An isoleucine on a loop of the target, a CoA pyrophosphatase from Bradymonadales, touches several helices of the starting 77-residue minibinder. Nearby lie tryptophans, charged residues and exposed backbone. Every structure and binding outcome here is a prediction, with no experimental affinity data behind it.

Target sequence: MSWALSPERVRQKLQALSWEPQVNFERVPGLEGRQLRQAAVLAPLTQVGGELHLVFTERPSTMREHSGEVAFPGGRRDPEDRRLRDTALREAHEEIGLMPEDVRLYGSLVRMPTISGYEVTTFVGEFAHPYELNPNPGEIEEMFLVPLAHLADPACQRVEQRSWDGVAYDLHFYDVAGHTIWGATGYMVSVLLDFLAGRPLDQGRWTRE

Starting binder: MLERFFREMRRLAEENGMDINDNDDYEALQAMAFRHAAETMPDEEFREYRAFLYEILGILGMLFVSERLKEEMSKRR

Folding the sequences together gives this model.
């Protein structure tokens, strides 16, 4: 199905987001029973022309034969953060110069564990365009915007299946703007698109074969 | 391979008197396990192991991988 949602309709749907999504830890090998530290990212939306766009960052490369990860702004919860959503806002300010008071938060999209020992919550928020974002060159290699309609276009989408240690999962890839969005961020985008389309959310990304 | 990674972390924790449930030790043990693999595995096996870990770390979010582990993964074998 092609993308047909107006910005106003997208905003209406986003108002139904939960603030405490569930996560299923028993299917990630090696994390059973471990208490995970909290982390958060912000998926920032802004309306450019007639379309809502998501803001992505590319981090500097950390491995010699790989480009940097495409991710939403975010980081680890600090003791000073009263709520986990405050982590997402603080990190977005530090990384791309988006002031917390300029963001309308809608809610949380998904909460997922990492083998790094973190539980990452994805918040969705919106800010007004035009806005003077200020990517931190020490943390951000590139920042780019992608229309939601483009991400929803099957022409940029690839789904590849993997299986490790008897656990099967899907990898979601989005080839846009000269970047490949994949991994955790690709998953987060897939969940956002499913939510906006009214499709059932996949609660068990990791399944036994 | 993921179970192998965690099993090696537990072995190193025992050998070095570290606590895998402590957050700082957990991060150090991940880097130590990767370095041990780099030092002991045959070249082809290590290449596959490294590629696997990179993919699973990306699936779960490279943004939250410790600097110690990132540094070890960036080294030439």
């Amino acid at each position: 199905m092609s993308w047909a949602l107006s910005p106003e309709r997208v905003r209406q749907k986003l108002q139904a987001l939960s603030w405490e999504p569930q996560v299923n830890f028993e299917r990630v090998p090696g994390l059973e029973g471990r208490q995970l530290r909290q982390a958060a990212v912000l998926a920032p939306l802004t309306q450019v022309g007639g379309e809502l766009h998501l803001v992505f960052t590319e981090r500097p490369s950390t491995m010699r034969e790989h480009s940097g990860e495409v991710a939403f702004p975010g980081g680890r919860r600090d003791p000073e953060d009263r709520r986990l959503r405050d982590t997402a806002l603080r990190e977005a300010h530090e990384e791309i110069g988006l002031m917390p008071e300029d963001v309308r938060l809608y809610g949380s999209l998904v909460r997922m564990p990492t083998i790094s020992g973190y539980e990452v919550t994805t918040f969705v928020g919106e800010f007004a365009h035009p806005y003077e974002l200020n990517p931190n060159p020490g943390e951000i290699e590139e920042m780019f915007l992608v229309p939601l309609a483009h991400l929803a276009d099957p022409a940029c989408q690839r789904v590849e299946q993997r299986s490790w240690d008897g656990v099967a999962y899907d990898l979601h890839f989005y080839d846009v703007a000269g970047h490949t969005i994949w991994g955790a961020t690709g998953y987060m985008v897939s969940v956002l698109l499913d939510f906006l389309a009214g499709r059932p959310l996949d609660q068990g990304r990791w399944t036994r074969e | 391979m993921l179970e192998r990674f965690f099993r090696e972390m537990r072995r190193l924790a025992e050998e070095n008197g570290m606590d895998i449930n402590d957050n700082d030790d957990y991060e150090a043990l991940q880097a130590m396990a990767f370095r041990h693999a780099a030092e002991t595995m045959p070249d082809e096996e290590f290449r596959e192991y490294r590629a696997f870990l990179y993919e699973i770390l990306g699936i779960l979010g490279m943004l939250f991988v410790s600097e110690r582990l990132k540094e070890e993964m960036s080294k030439r074998r």

Mutations are always in the binder. Each variant is built on, and compared with, the current lead, which is initially the starting design.

## Variant 1: positions 50 and 63

Arg50 forms a salt bridge with target Glu65, and Leu63 rests against target Arg59 and Gly74. Is Arg50Met/Leu63Arg a favourable change?

Result: No, predicted to be unfavourable. Met50 has no steady contact, and Arg63 sits near target Arg59. The lost bridge and the charge repulsion may both matter.

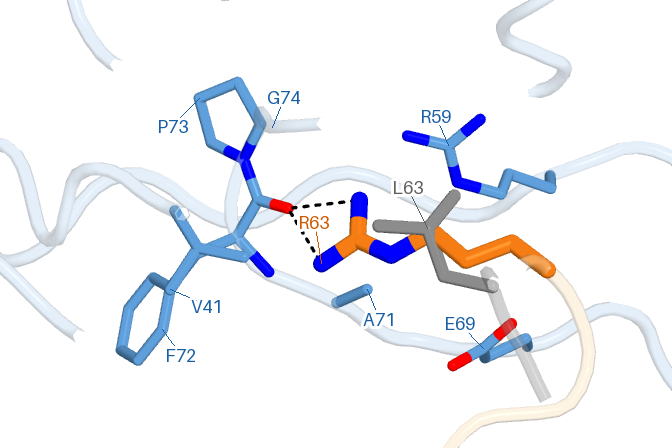
Leu63Arg near target Arg59, Glu69 and Phe72, with the old side chain gray, the new one orange and target residues blue. The close-ups each come from a single predicted structure, whose polar contacts are dashed; the text counts only contacts that most of the models share.

## Variant 2: positions 3 and 55

Glu3's backbone hydrogen-bonds to target Asp165. Glu55 pairs with target Arg162 and touches Trp164 and Leu171. What would you expect Glu3Asp/Glu55Asn to do?

Result: Probably weaken binding, the prediction says. No reliable pose emerges. Neutral asparagine cannot keep the salt bridge, one possible cause.

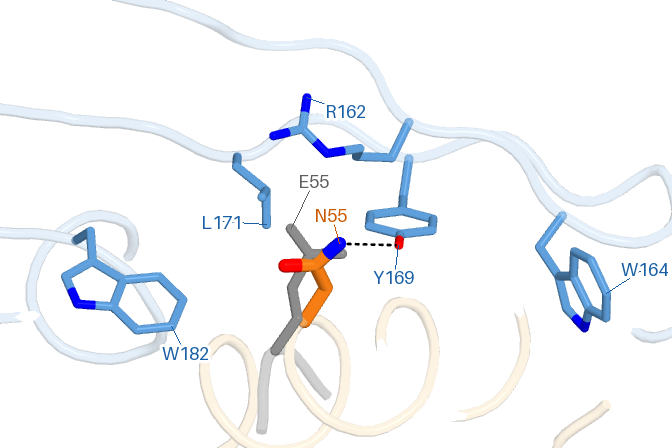
Glu55Asn with target Arg162, Trp164 and Leu171.

## Variant 3: positions 2, 61, 62 and 73

Leu2 contacts target Pro29 and Ile115, and Met62 contacts target Glu69. Gly61 and Met73 only graze the target. What happens with Leu2Trp/Gly61Trp/Met62Lys/Met73Leu?

Result: Predicted binding deteriorates sharply. The binder cannot be placed confidently, so the cause remains open.

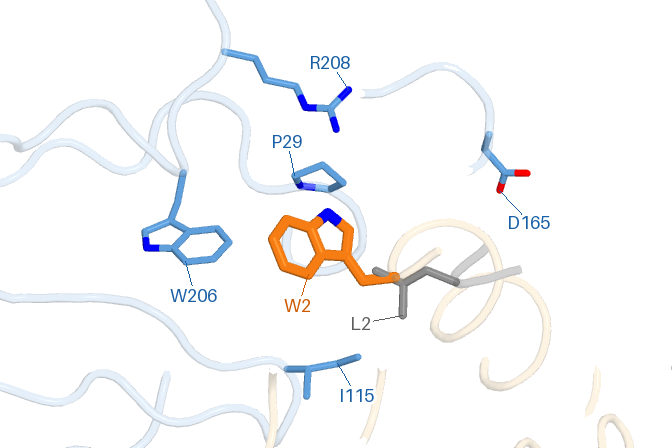
Leu2Trp with target Pro29, Ile115 and Asp165.

## Variant 4: position 63

Besides touching target Arg59 and Gly74, Leu63 hydrogen-bonds through its backbone to target Glu69. Is Leu63Gln favourable?

Result: Yes, predicted to be favourable, and it becomes the lead. Gln63 keeps the Arg59 contact and the backbone bond. No new bond explains the gain, though a neutral, polar side chain may suit these charged surroundings.

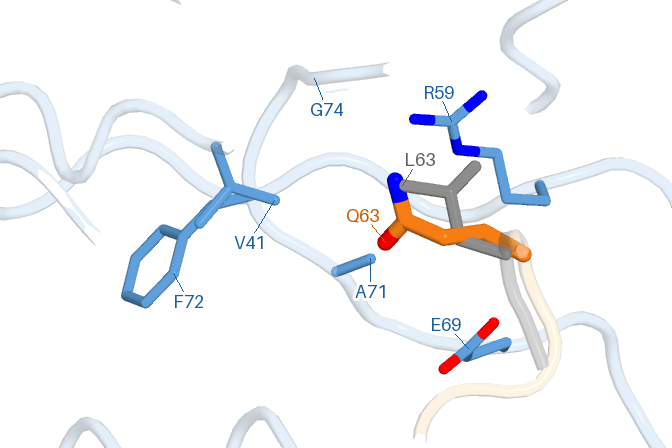
Leu63Gln with target Arg59, Glu69 and Gly74.

## Variant 5: positions 5, 56, 57 and 64

Phe5 has no steady contact. Ile56 and Leu57 lean on target Ile115, and Phe64 nestles among target Ala39, Val41, Gly75 and Val120. What should Phe5Leu/Ile56Leu/Leu57Lys/Phe64His do?

Result: Weaken modelled binding greatly, leaving no trustworthy pose. Lysine and histidine plausibly fit these nonpolar patches poorly, but neither is tested alone.

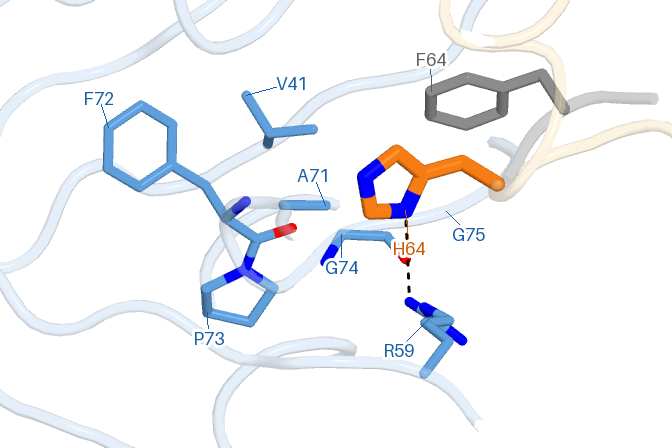
Phe64His with target Val41, Gly74 and Gly75.

## Variant 6: positions 51, 58, 59 and 60

Ala51 makes no lasting contact. Gly58 and Ile59 bond backbone to backbone with target Ala184. Ile59 also touches target Tyr169 and Leu171, and Leu60 touches target Thr114 and Ile115. What happens with Ala51Glu/Gly58Met/Ile59Lys/Leu60Gln?

Result: Predicted binding improves, and all four mutations enter the lead. Glu51 hydrogen-bonds to target His66, despite the like charge of target Glu65 nearby. Met58 packs against target Glu69 and Trp182. Lys59 bonds to the target backbone at Asp170, and Gln60 at Pro113 and Ile115. Any of these could contribute.

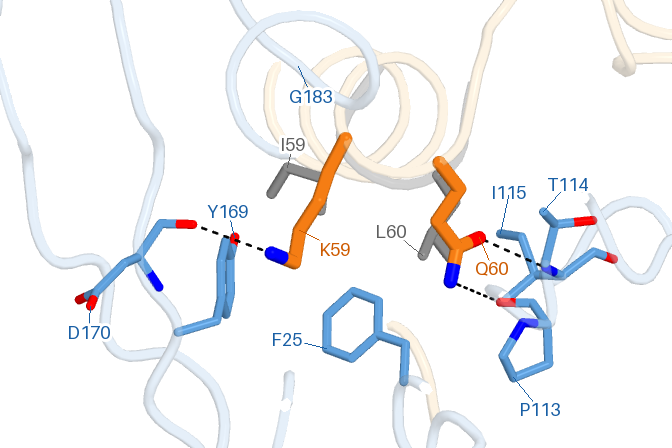
Ile59Lys/Leu60Gln with target Pro113, Ile115, Tyr169 and Asp170.

## Variant 7: positions 59 and 73

Lys59 reaches target Phe25, Tyr169, Asp170, Leu171 and Trp206, while Met73 touches target Met63. Is Lys59Ser/Met73Leu favourable?

Result: Yes, by prediction, and both mutations are carried forward. Ser59 sheds the side-chain contacts, but its backbone holds target Ala184 and gains target Arg205. Leu73 touches target Thr62 as well as Met63. Position 59 apparently needs little bulk, although the credit cannot be divided.

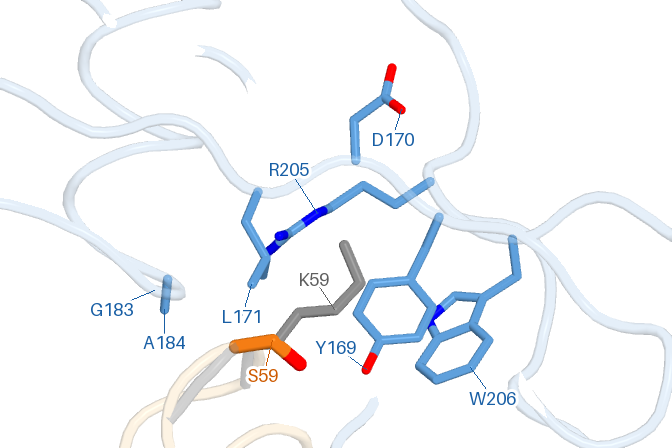
Lys59Ser with target Ala184, Arg205 and Trp206.

## Variant 8: position 63

Gln63 now hydrogen-bonds to target Arg59, Glu69 and the backbone of Phe72. What would you expect from Gln63Pro?

Result: Weaker predicted binding. Pro63 still touches target Arg59, but those bonds vanish, as does the one from binder Met62 to target Glu69. Proline has neither a backbone NH nor a polar side chain, which likely explains the loss.

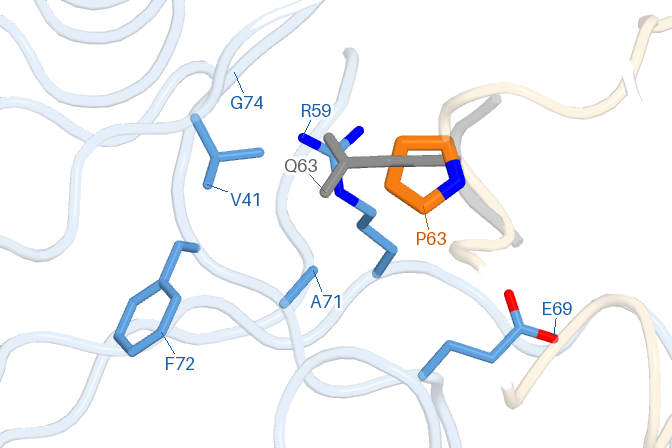
Gln63Pro with target Arg59, Glu69 and Phe72.

## Variant 9: positions 52 and 53

Phe52 lies against target Trp164, and Leu53 brushes target Ile115. What happens with Phe52Tyr/Leu53Phe?

Result: Computed binding stays about level, and the lead is unchanged. Tyr52 adds hydrogen bonding to target Asp165, and Phe53 meets target Ile115. Binder Ile56 loses packing, however, perhaps cancelling these gains.

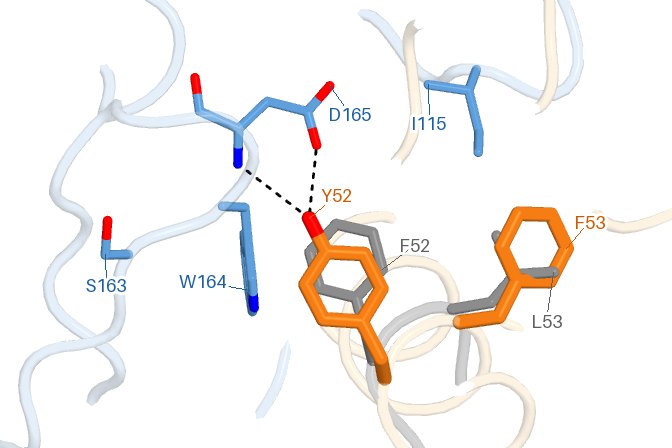
Phe52Tyr/Leu53Phe with target Ile115, Trp164 and Asp165.

## Variant 10: position 62

Met62 lies along target Glu69 and bonds to it through the backbone. Is Met62Lys favourable?

Result: No, predicted to be strongly unfavourable. Lys62 keeps the backbone bond but gives up the packing, and reaches the backbone of target Pro60 without forming a salt bridge to Glu69. Binder Arg50 and Glu51 also lose their polar contacts. Methionine's packing seems to matter more than an opposite charge.

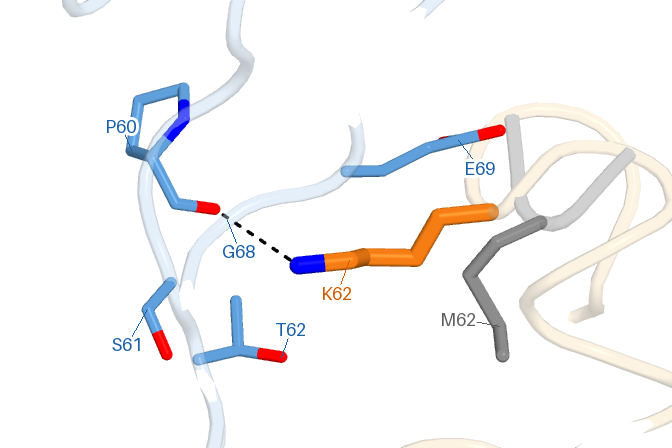
Met62Lys with target Pro60, Thr62 and Glu69.

## Variant 11: position 70

Lys70 rests on target Thr62. What, if anything, should Lys70His do?

Result: Probably nothing, according to the prediction, so Lys70 stays. His70 adds a hydrogen bond to target Thr62, while binder Leu73 loses touch with that residue, possibly an even trade.

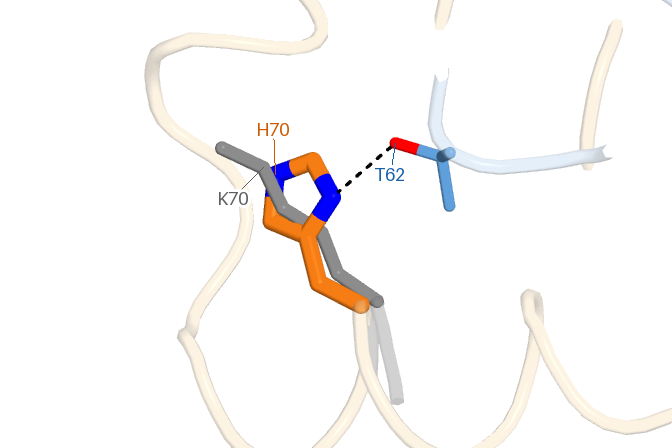
Lys70His with target Thr62.

## Variant 12: positions 23 and 77

Asn23 hydrogen-bonds to target Arg34 and touches Arg37. Arg77 has no stable partner. What happens with Asn23Glu/Arg77Leu?

Result: Predicted binding deteriorates. Glu23 forms a salt bridge with target Arg37, and Leu77 meets target Met63 and His66. The Arg34 bond disappears, as does packing by binder Lys70 and Leu73 on target Thr62, and these losses may outweigh the gains.

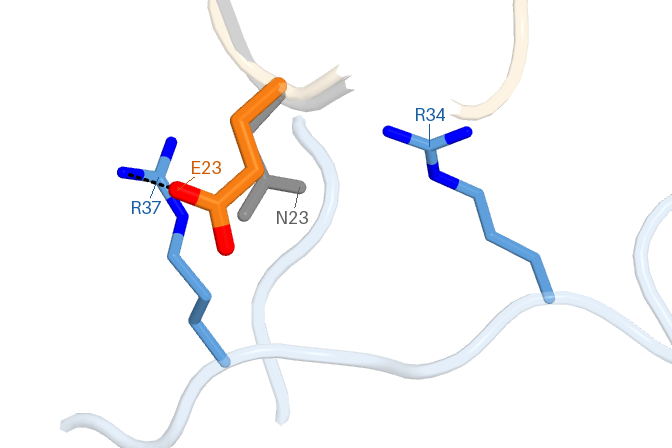
Asn23Glu with target Arg34 and Arg37.

## Variant 13: position 58

Met58 touches target Glu69 and Trp182, and its backbone bonds to target Ala184. Is Met58Glu favourable?

Result: No, computed to be unfavourable. Glu58 retains only the Trp182 contact. A negative charge is probably unwelcome so near target Glu69.

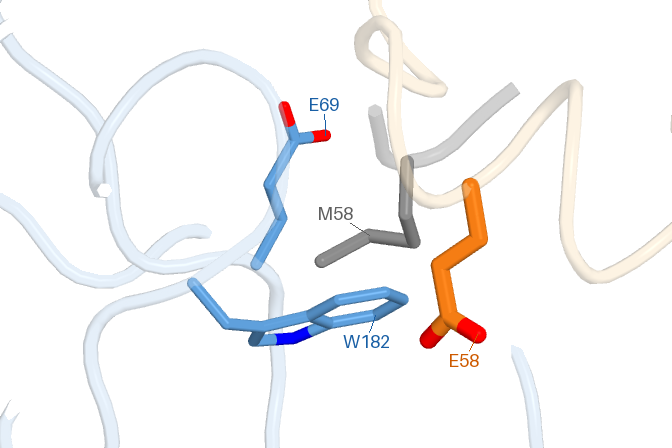
Met58Glu with target Glu69 and Trp182.

## Variant 14: positions 51, 56, 58 and 61

Glu51 bonds to target His66, and Ile56 touches target Ile115, Tyr169 and Trp206. Met58 contacts target Glu69, Trp182 and Ala184, while Gly61 skims the surface. What would you expect from Glu51Ala/Ile56Val/Met58Gln/Gly61Val?

Result: Much weaker predicted binding. Ala51 loses His66, Val56 trades Tyr169 and Trp206 for target Trp164, and Val61 adds little contact. Gln58 keeps only Trp182, as glutamate did, so charge may not be the whole story there. No single mutation can be blamed.

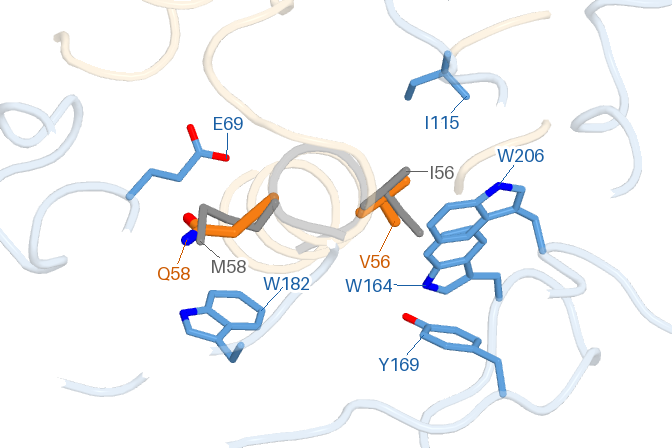
Met58Gln/Ile56Val with target Glu69, Ile115, Trp164 and Trp182.

## Variant 15: positions 23 and 27

Asn23 bonds to target Arg34, and Glu27 forms a salt bridge with target Arg37. What happens with Asn23Glu/Glu27Tyr?

Result: Modelled binding deteriorates. Glu23 takes over the bridge, and Tyr27 hydrogen-bonds to target Tyr118. The Arg34 bond is again lost, hinting at its value, though Asn23Glu is never tested alone.

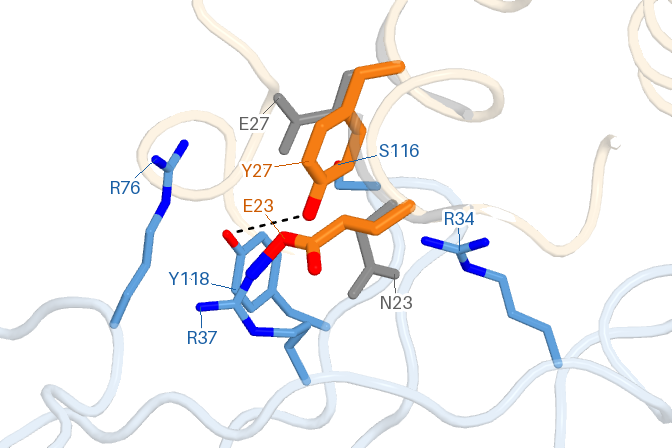
Asn23Glu/Glu27Tyr with target Arg34, Arg37 and Tyr118.

## Variant 16: position 6

Phe6 sits against target Gly30 and Ile115. Is Phe6Trp favourable?

Result: Predicted to be about neutral, so Phe6 stays. Trp6 also reaches target Pro29, while binder Tyr26 loses contact with target Ser116. The site seems to tolerate a larger ring without rewarding it.

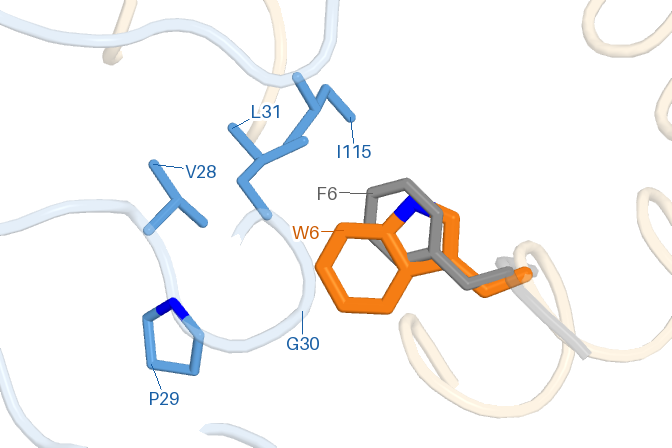
Phe6Trp with target Pro29, Gly30 and Ile115.

## What this target wants

The best design is variant 7, carrying Ala51Glu/Gly58Met/Ile59Ser/Leu60Gln/Leu63Gln/Met73Leu relative to the start. It is predicted to bind far better, with a confidently modelled interface.

Final binder: MLERFFREMRRLAEENGMDINDNDDYEALQAMAFRHAAETMPDEEFREYREFLYEILMSQGMQFVSERLKEELSKRR

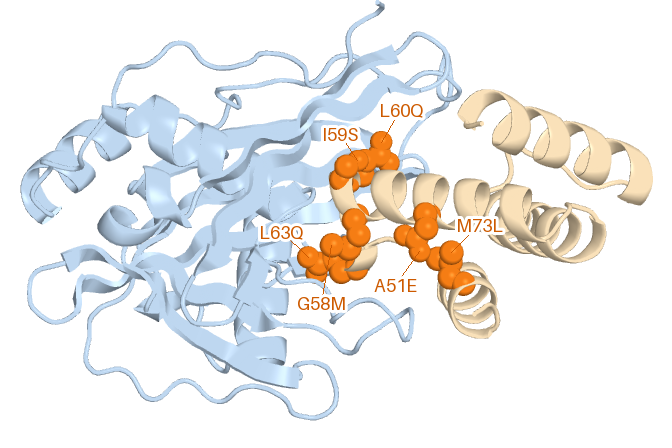
The final complex, with the target pale blue, the binder pale orange and side chains that differ from the start as orange spheres.

The clearest preferences, from single mutations, lie around target Glu69. The predictions favor methionine at binder positions 58 and 62 for packing, and neutral, polar glutamine at 63, beside target Arg59.

With less direct support, they favor nonpolar side chains at binder positions 2, 6, 56 and 57 around target Ile115, Gln60 bonding to its backbone, and Phe64 against target Val41 and Val120. Small Ser59 suffices for the backbone bond to target Ala184, and Leu73 covers target Thr62 and Met63. Binder Asn23, Glu27, Arg50, Glu51 and Glu55 appear worth keeping as partners for target Arg34, Arg37, Glu65, His66 and Arg162, respectively.

The predictions argue against glutamate at binder position 58, lysine at 62, proline at 63 and, less certainly, arginine at 63. They also give little reason to add a contact when another is lost in exchange.